The target is the abasic site processing protein from Chitinophagaceae.

Target sequence: MILKLYLHIGEFIPSWIDNVKQLETARKQGIPWLNARSETLLTSKMFRDAALNRRCLVLASHFYEWRHYKPEGAKKEIAYPYAIEVVDADYFYMAGIYNSYTNPDTGKILTSFAIITGPGNELMETVHSKKKRQPTILTEDLAWKWIMEELEEPEIKQIASYQLPSEYMTAYTIKKDFKTAADPLEPFEYEDLPPLDIAV

Starting minibinder sequence: KNKVKFLKIPIPRTKNGKKKRPFIVFVVAPYDSDDDDDEVEARFRKIVKKFVKKLLKRLRKEDVDEVEIEMEFIE

Here is the predicted structure of the unmutated complex.
């Protein structure tokens, strides 16, 4: 039977959550498990089983990161938002893992996911200046391997650790309030922010 | 807020009866509160259409006879 699936955005629900009370307790603790680090993916109690058995793709046209920079005369660092995209692509593939939680009272299934991350390339080290991370963005061939093939742990680690090079990515500044803007992807220039000095 | 849709692709059946592991694909697109439902759907449809074309090309290599794709709009 095909079932409707509902996704609660903003969390990866761990496999040990068995009922609504446990879920509510975890949410009150504010556990933001959207990202699974490739470096510890297969040793993490939270993520290991999903990496072995429940891999997914996350498709997007853009993602967002904040560059922290202190312009001359400012008292503290300012966060400048960037939209990032893959060159010559309408969308790109991110490696992900998922879990399903069934509400025992209603029978409804909540499917949640985490995005795999790794060390940032040269572009992302500038754009994501605080943490210098990037999502694991896969090529088309790696994306098919990730979700369709039976993979052993070394292959999972290798694909999860893939770093899309800077030359295949572009980043541009957007408005600080882009989440409520009429066009969230409209470019916006900041006079007090130096340009990205990354060669193609 | 960003909107997310997901595609559930059921276990494909090959011509020789060999089952493939089911897989899940999530699609994320930008969304603001001023967009109507038609504009939001068009943004998702653009990505989904291109992905499904590539998926079907890939599945022909696996001798898959048919695929059902379930898509749901979620918050």

Every structure and binding outcome we discuss is a computational prediction, not a measured result.

## Step 1: Positions 26, 54 and 72

We begin with the binder mutations p.Phe26Asp, p.Lys54Gln and p.Glu72Trp. By the model, this design is far less likely to bind, so the starting sequence remains our baseline.

No reliable complex emerges, so we reason from the old contacts. Phe26, on the binder's second strand, rests against target Cys56, Val58, Tyr98, Thr111 and Phe113, a largely nonpolar patch that probably suits aspartate poorly. Glutamine cannot keep the helix's salt bridge to target Glu140, while the replaced Glu72 only grazes the target.

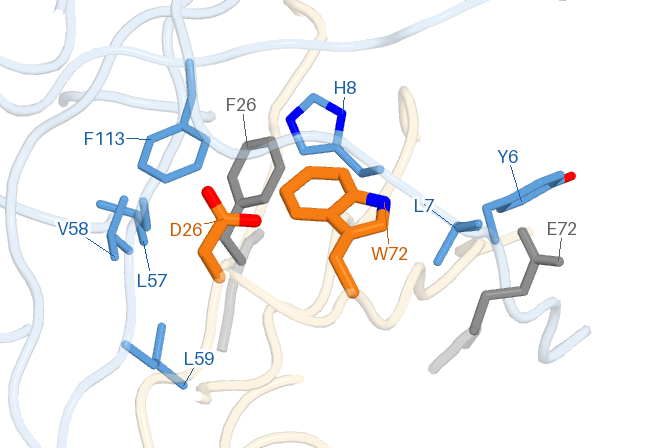
Binder mutations p.Phe26Asp and p.Glu72Trp, with old side chains gray and new ones orange, appear with target residues in blue, including Tyr6, Val58 and Phe113. Dashes in these pictures mark polar contacts in a single prediction; the discussion ignores those that don't recur across predictions.

## Step 2: Three serines

Next come p.Val4Ser, p.Arg21Ser and p.Pro30Ser. Predicted binding becomes much less likely, and we keep the baseline.

In that baseline, binder Val4 touches target Leu7 and Ile9, binder Pro30 meets target Leu185, and binder Arg21 hydrogen-bonds to the backbone of target Ile147. Small, polar serines may surrender too much of this at once, but the model cannot place the variant with confidence.

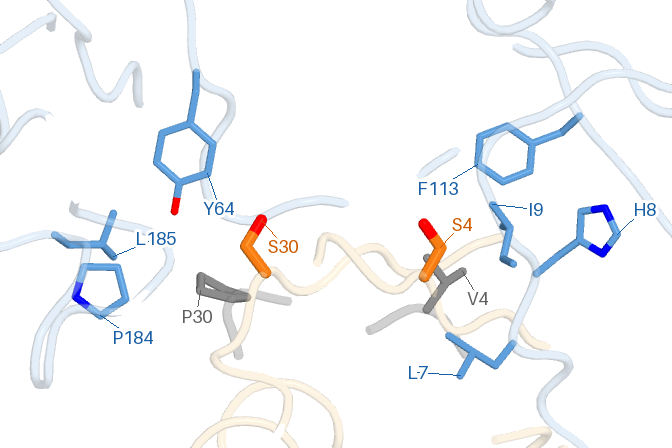
Here are p.Pro30Ser and p.Val4Ser with target Leu7, Ile9 and Leu185.

## Step 3: Positions 4, 6, 51 and 72

Now take p.Val4Ser, p.Phe6Met, p.Phe51Tyr and p.Glu72Asp. The model finds the combination far less likely to bind, and it is dropped.

Again we have no trustworthy structure. On the binder's helix, Phe51 nestles among target Leu59, Tyr91, Tyr93 and Trp144, where an added hydroxyl may be hard to accommodate. The first-strand mutations could also disturb contacts with target Leu5, Leu7 and Ile9.

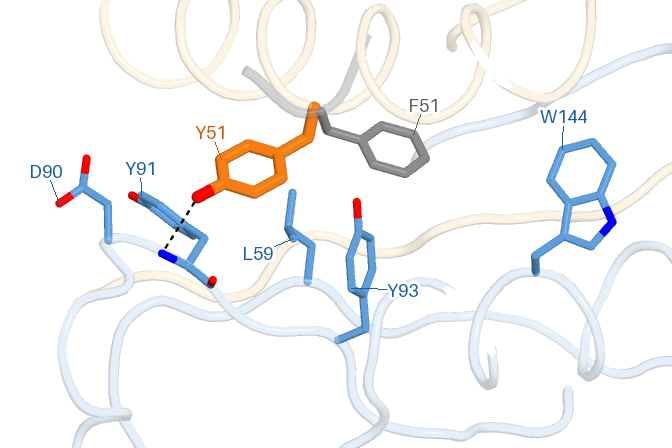
This view shows p.Phe51Tyr among target Leu59, Tyr91, Tyr93 and Trp144.

## Step 4: Lysine and arginine

With p.Lys54Arg and p.Arg58Lys, the design is more likely to bind, by the model, and becomes our baseline.

Both helix positions keep their partners: 54 forms a salt bridge with target Glu140, and 58 lies against target Trp144 and Met148. But the binder shifts. Its Phe6 gains target Ile9 and Phe113, and its Lys8 hydrogen-bonds to target Thr111. Its Arg21 leaves the like-charged target Arg55, also losing its bond to target Ile147. The benefit may come from this rearrangement, and we cannot credit either mutation alone.

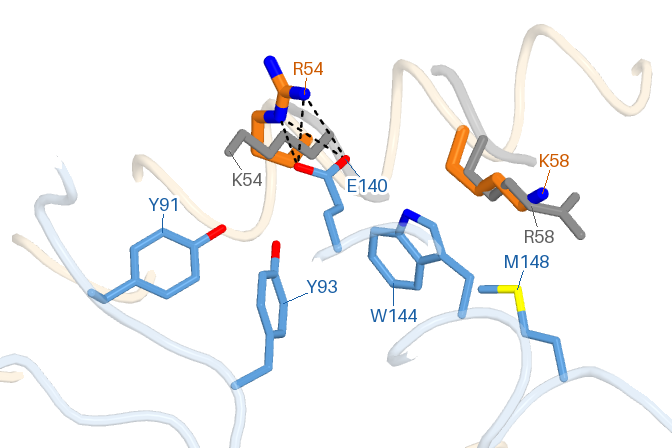
We see p.Lys54Arg and p.Arg58Lys beside target Glu140, Trp144 and Met148.

## Step 5: The second strand and its loop

Here we combine p.Phe26Met, p.Val28Lys, p.Pro30Thr and p.Ser33Tyr. Binding is far less likely in the model, so none carries forward.

The variant has no dependable placement. Methionine gives up the broad ring of binder Phe26, and lysine brings charge to a position that touches target Ala60 and pairs its backbone with target Leu59. Either could be costly. The two loop positions have little contact to lose.

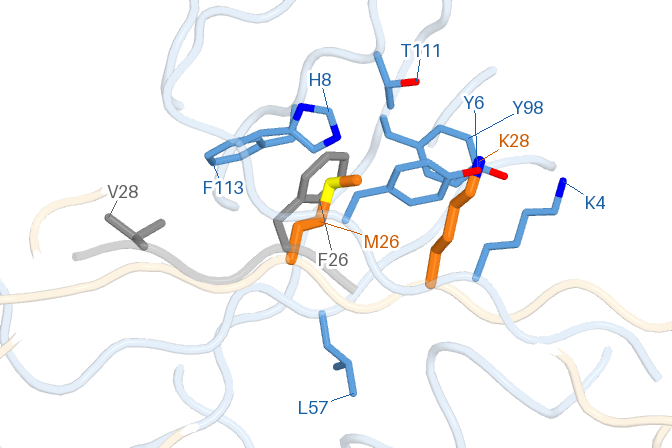
Mutations p.Phe26Met and p.Val28Lys are drawn with target Leu57, Tyr98 and Phe113.

## Step 6: Two asparagines

What about p.Ile24Asn with p.Pro30Asn? The model rates the pair less likely to bind, and the baseline stands.

Binder Asn24 keeps the backbone bond to target Leu57 and adds a hydrogen bond to target Tyr98, but loses isoleucine's contact with target Cys56. Perhaps the polar bond cannot repay the nonpolar packing. Binder Asn30 only brushes the target, and a shift undoes the contacts gained in step 4.

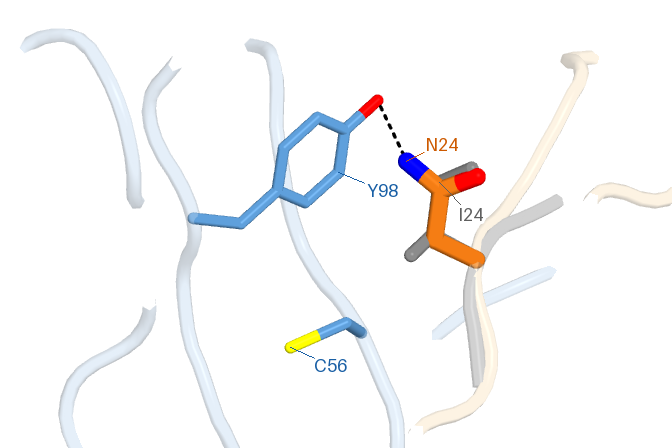
Here p.Ile24Asn appears beside target Cys56 and Tyr98.

## Step 7: Positions 26, 47 and 51

We turn to p.Phe26Lys, p.Ile47Val and p.Phe51His. These leave the design far less likely to bind, by the model, and are set aside.

Two well-packed binder phenylalanines become charged or polar, and the side chain touching target Tyr91 gets shorter. Weakening both hydrophobic patches is a plausible cause, though there is no convincing complex to inspect.

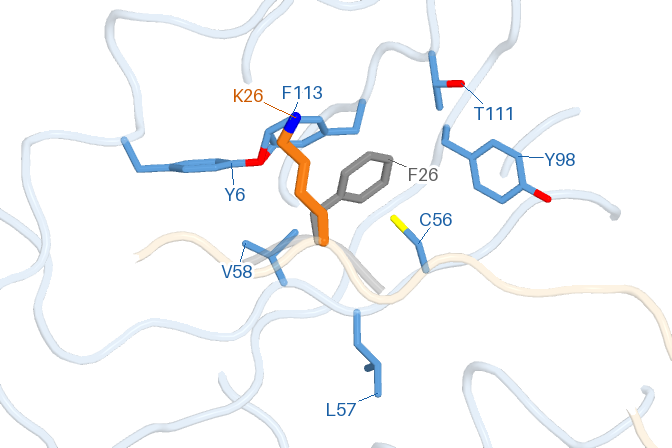
The close-up shows p.Phe26Lys with target Cys56, Val58, Tyr98 and Phe113.

## Step 8: Positions 20, 31 and 51

This step brings p.Lys20Tyr, p.Tyr31Ala and p.Phe51Tyr. The modelled likelihood of binding falls sharply, leaving the baseline in place.

The variant cannot be positioned reliably. In the baseline, the binder's loop residues Lys20 and Tyr31 make no lasting target contact, whereas its Phe51 sits in an aromatic cluster. Suspicion therefore falls on the new hydroxyl at 51, although indirect loop effects remain possible.

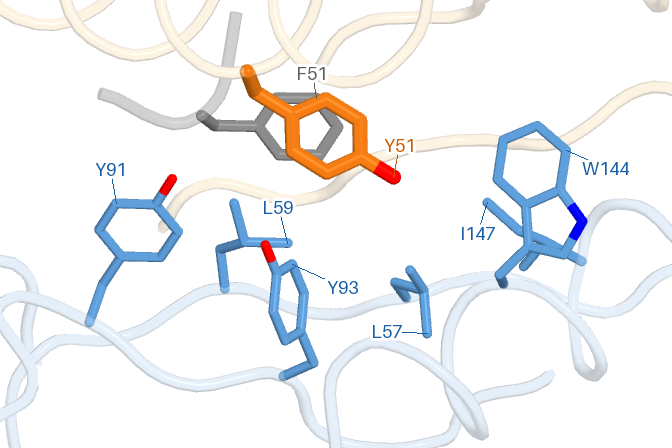
Target Leu59, Tyr91, Tyr93 and Trp144 are drawn around p.Phe51Tyr.

## Step 9: Positions 28 and 30

Consider p.Val28Leu and p.Pro30Asn. According to the model, this design is less likely to bind, and we discard it.

Binder Leu28 keeps valine's contacts and also reaches target Leu5, Tyr6 and Val58, while position 30 loses its light touch on target Ser61. The binder moves, and its Phe6 and Lys8 lose their step 4 gains. Extra local packing may come at a price elsewhere.

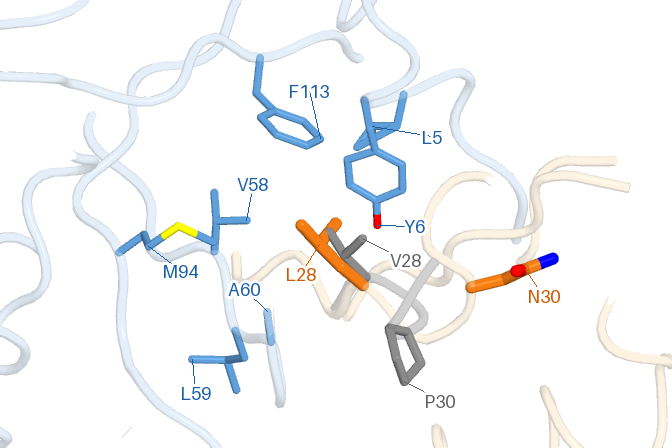
We see p.Val28Leu and p.Pro30Asn with target Leu5, Tyr6, Val58 and Ala60.

## Step 10: Positions 25 and 47

The next pair is p.Val25Ile and p.Ile47Met. Predicted binding is less likely, so neither is kept.

On the binder's strand, Ile25 meets target Leu57 and Leu59 just as valine does. On its helix, Met47 adds target Ala60 to the existing Tyr91 contact. Yet the step 4 contacts disappear, and binder Arg21 returns toward target Arg55. The altered side-chain shapes may seat the binder less favorably.

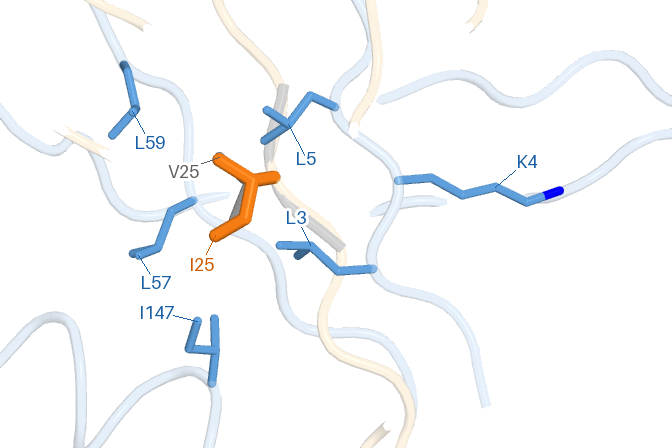
This is p.Val25Ile alongside target Leu57 and Leu59.

## Step 11: Positions 24, 32, 54 and 55

Now we have p.Ile24Leu, p.Asp32Val, p.Arg54Lys and p.Leu55Met. The model judges this variant much less likely to bind, and our baseline holds.

Binder Leu24 loses target Cys56, binder Lys54 loses the salt bridge to target Glu140, and binder Phe26 slips off target Thr111. These losses seem to outweigh the new contact from binder Val32 to target Pro184, while Met55 stays on target Trp144. Remember that lysine makes that salt bridge in the starting design, so its loss here probably depends on context.

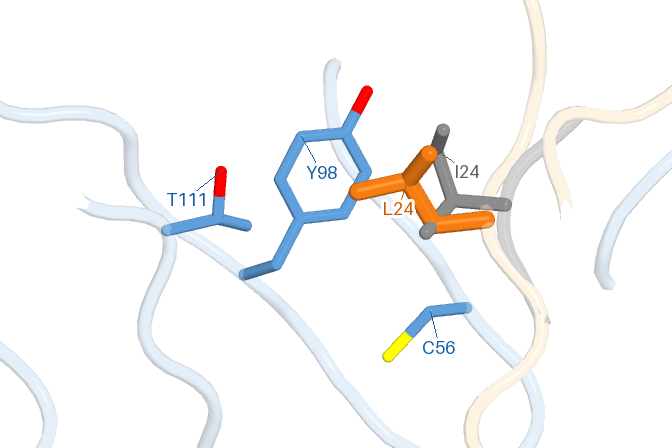
Mutation p.Ile24Leu is shown with target Cys56, Tyr98 and Thr111.

## Step 12: Positions 6, 22, 23 and 30

Next we combine p.Phe6Val, p.Pro22Glu, p.Phe23Leu and p.Pro30Asn. By the model, the result is more likely to bind, and all four enter the baseline.

Binder Leu23 preserves the packing against target Ile147 and Met148, so a ring seems unnecessary there. The other three new side chains have no consistent target contact, which means Phe6's packing is gone and evidently dispensable here. As the binder resettles, its Asp32 meets target Pro184 and its Ser33 hydrogen-bonds to the backbone of target Lys179. Those loop contacts may contribute.

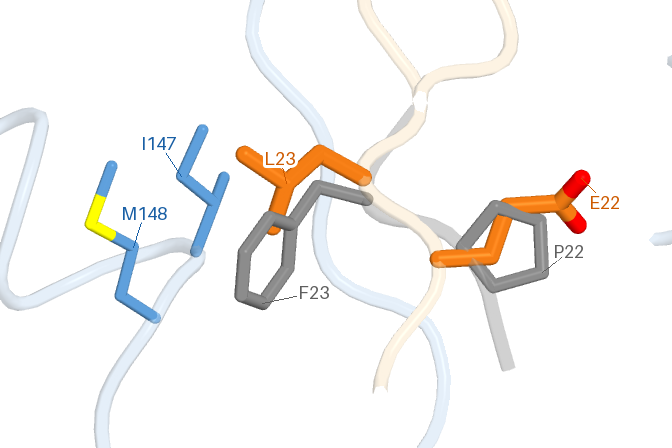
Here are p.Phe23Leu and p.Pro22Glu with target Ile147 and Met148.

## Step 13: Positions 29, 71 and 75

Take p.Ala29Asn, p.Met71Glu and p.Glu75Asn. Binding becomes more likely in the model, and we adopt this design as the baseline.

None of these positions holds a target contact before or after, so their own contacts do not explain the result. Elsewhere, binder Val4 gains target Ile9, and binder Asn30 gains packing with target His62 and a backbone hydrogen bond with target Tyr64. The effect may be indirect.

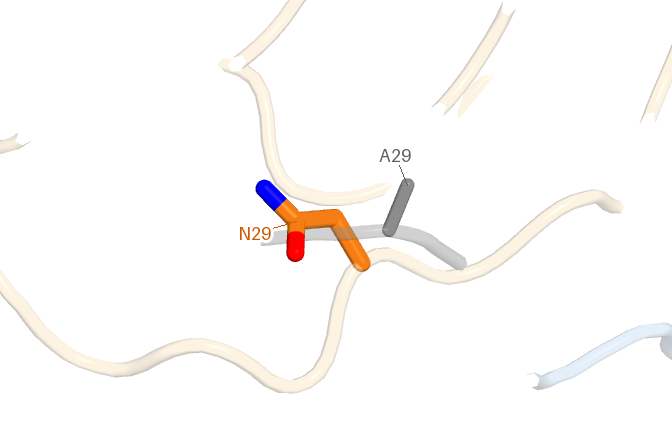
This view shows p.Ala29Asn, with no target residue near enough to draw.

## Step 14: Positions 23, 47, 50 and 51

We move to p.Leu23Ile, p.Ile47Thr, p.Lys50Ile and p.Phe51Tyr. Together they make predicted binding far less likely, and we retain the baseline.

Binder Ile23 keeps its partners, but the helix loses several. Its Thr47 no longer reaches target Leu59, its Ile50 cannot form the salt bridge to target Asp90, and its Tyr51 loses target Trp144 despite gaining a hydrogen bond with target Tyr91. The bridge from binder Arg54 to target Glu140 also breaks. Lost packing and lost charge pairing probably both matter.

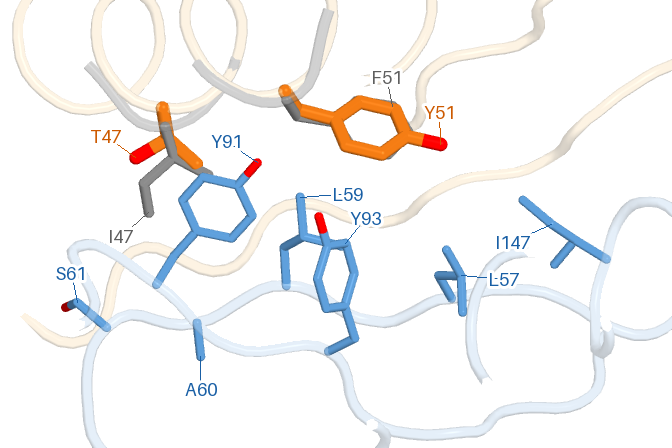
Mutations p.Phe51Tyr and p.Ile47Thr appear with target Leu59, Tyr91 and Tyr93.

## Step 15: Positions 32 and 45

After p.Asp32Ala and p.Arg45Glu, the design is about as likely to bind, by the model, so the baseline stays.

Alanine touches target Lys179 just as aspartate does, suggesting that this contact needs no negative charge. Binder position 45, on the helix, makes no regular contact with the target, whichever charge it carries.

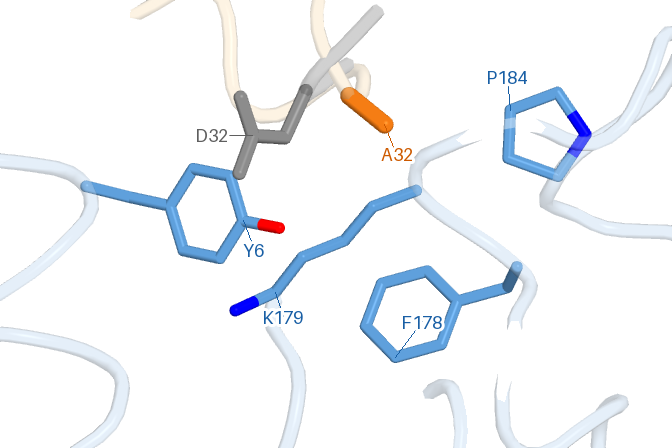
We see p.Asp32Ala near target Lys179 and Pro184.

## Step 16: Positions 28, 32 and 33

Here the mutations are p.Val28Leu, p.Asp32Ala and p.Ser33Thr. The predicted likelihood of binding is essentially unchanged, and we leave them out.

Binder Leu28 adds target Val58 and Ala60 to its contact with target Ile9, while both loop residues stay near target Lys179. As in step 9, a design with more packing at 28 shows no advantage.

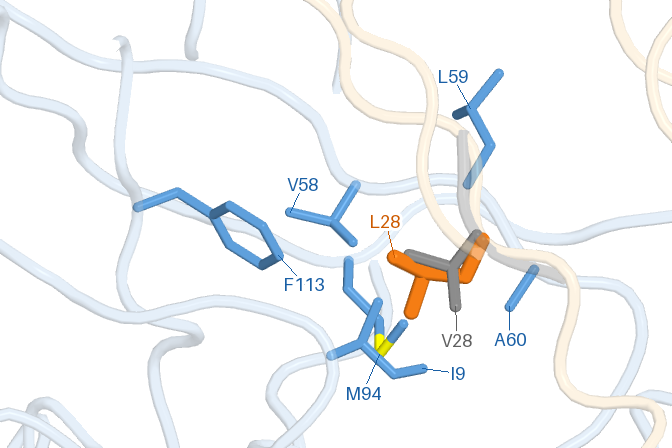
Target Ile9, Val58 and Ala60 are shown around p.Val28Leu.

## Step 17: Positions 33 and 47

Now consider p.Ser33Thr and p.Ile47Met. The model finds binding about equally likely, and the baseline is retained.

Binder Thr33 turns a glancing touch on target Lys179 into packing and a hydrogen bond to its backbone. Binder Met47 keeps target Leu59 and Tyr91 and adds Ala60. The added contacts do not explain the flat outcome.

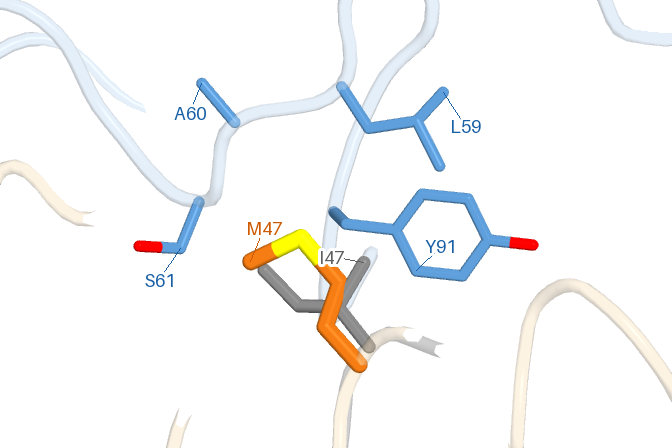
This is p.Ile47Met with target Leu59, Ala60 and Tyr91.

## What this target wants

Our best design comes from step 13 and carries the mutations of steps 4, 12 and 13. By the model, it is far more likely to bind than the start, and its interface is confidently predicted.

Final sequence: KNKVKVLKIPIPRTKNGKKKRELIVFVVNNYDSDDDDDEVEARFRKIVKKFVKRLLKKLRKEDVDEVEIEEEFIN

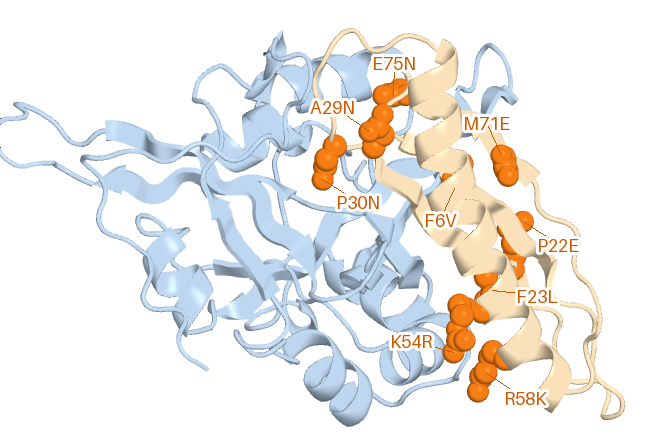
The whole final complex shows the target in pale blue and the binder in pale orange, with side chains that differ from the start as orange spheres.

The predictions favor a binder strand whose backbone pairs with target Leu57 and Leu59 through positions 24, 26 and 28. Its side chains are nonpolar: Leu23 against target Ile147 and Met148, Ile24 against target Cys56 and Tyr98, valines at 25 and 28, and Phe26 across the patch around target Val58 and Phe113. In the following loop, Asn30 adds polar contacts with target His62 and Tyr64.

On the binder's helix, they favor hydrophobic Ile47, Phe51 and Leu55 over the surface formed by target Leu59, Tyr91, Tyr93 and Trp144. Positive side chains at binder 50 and 54 pair with target Asp90 and Glu140, and binder Lys58 lies along target Trp144 and Met148.

They argue against replacing binder Phe26 or Phe51, putting polar groups into the nonpolar contacts, or breaking the salt bridges. Bulkier or longer side chains at 25, 28 and 47 bring no predicted gain. Because every step changes several residues, each of these single-position preferences remains an inference.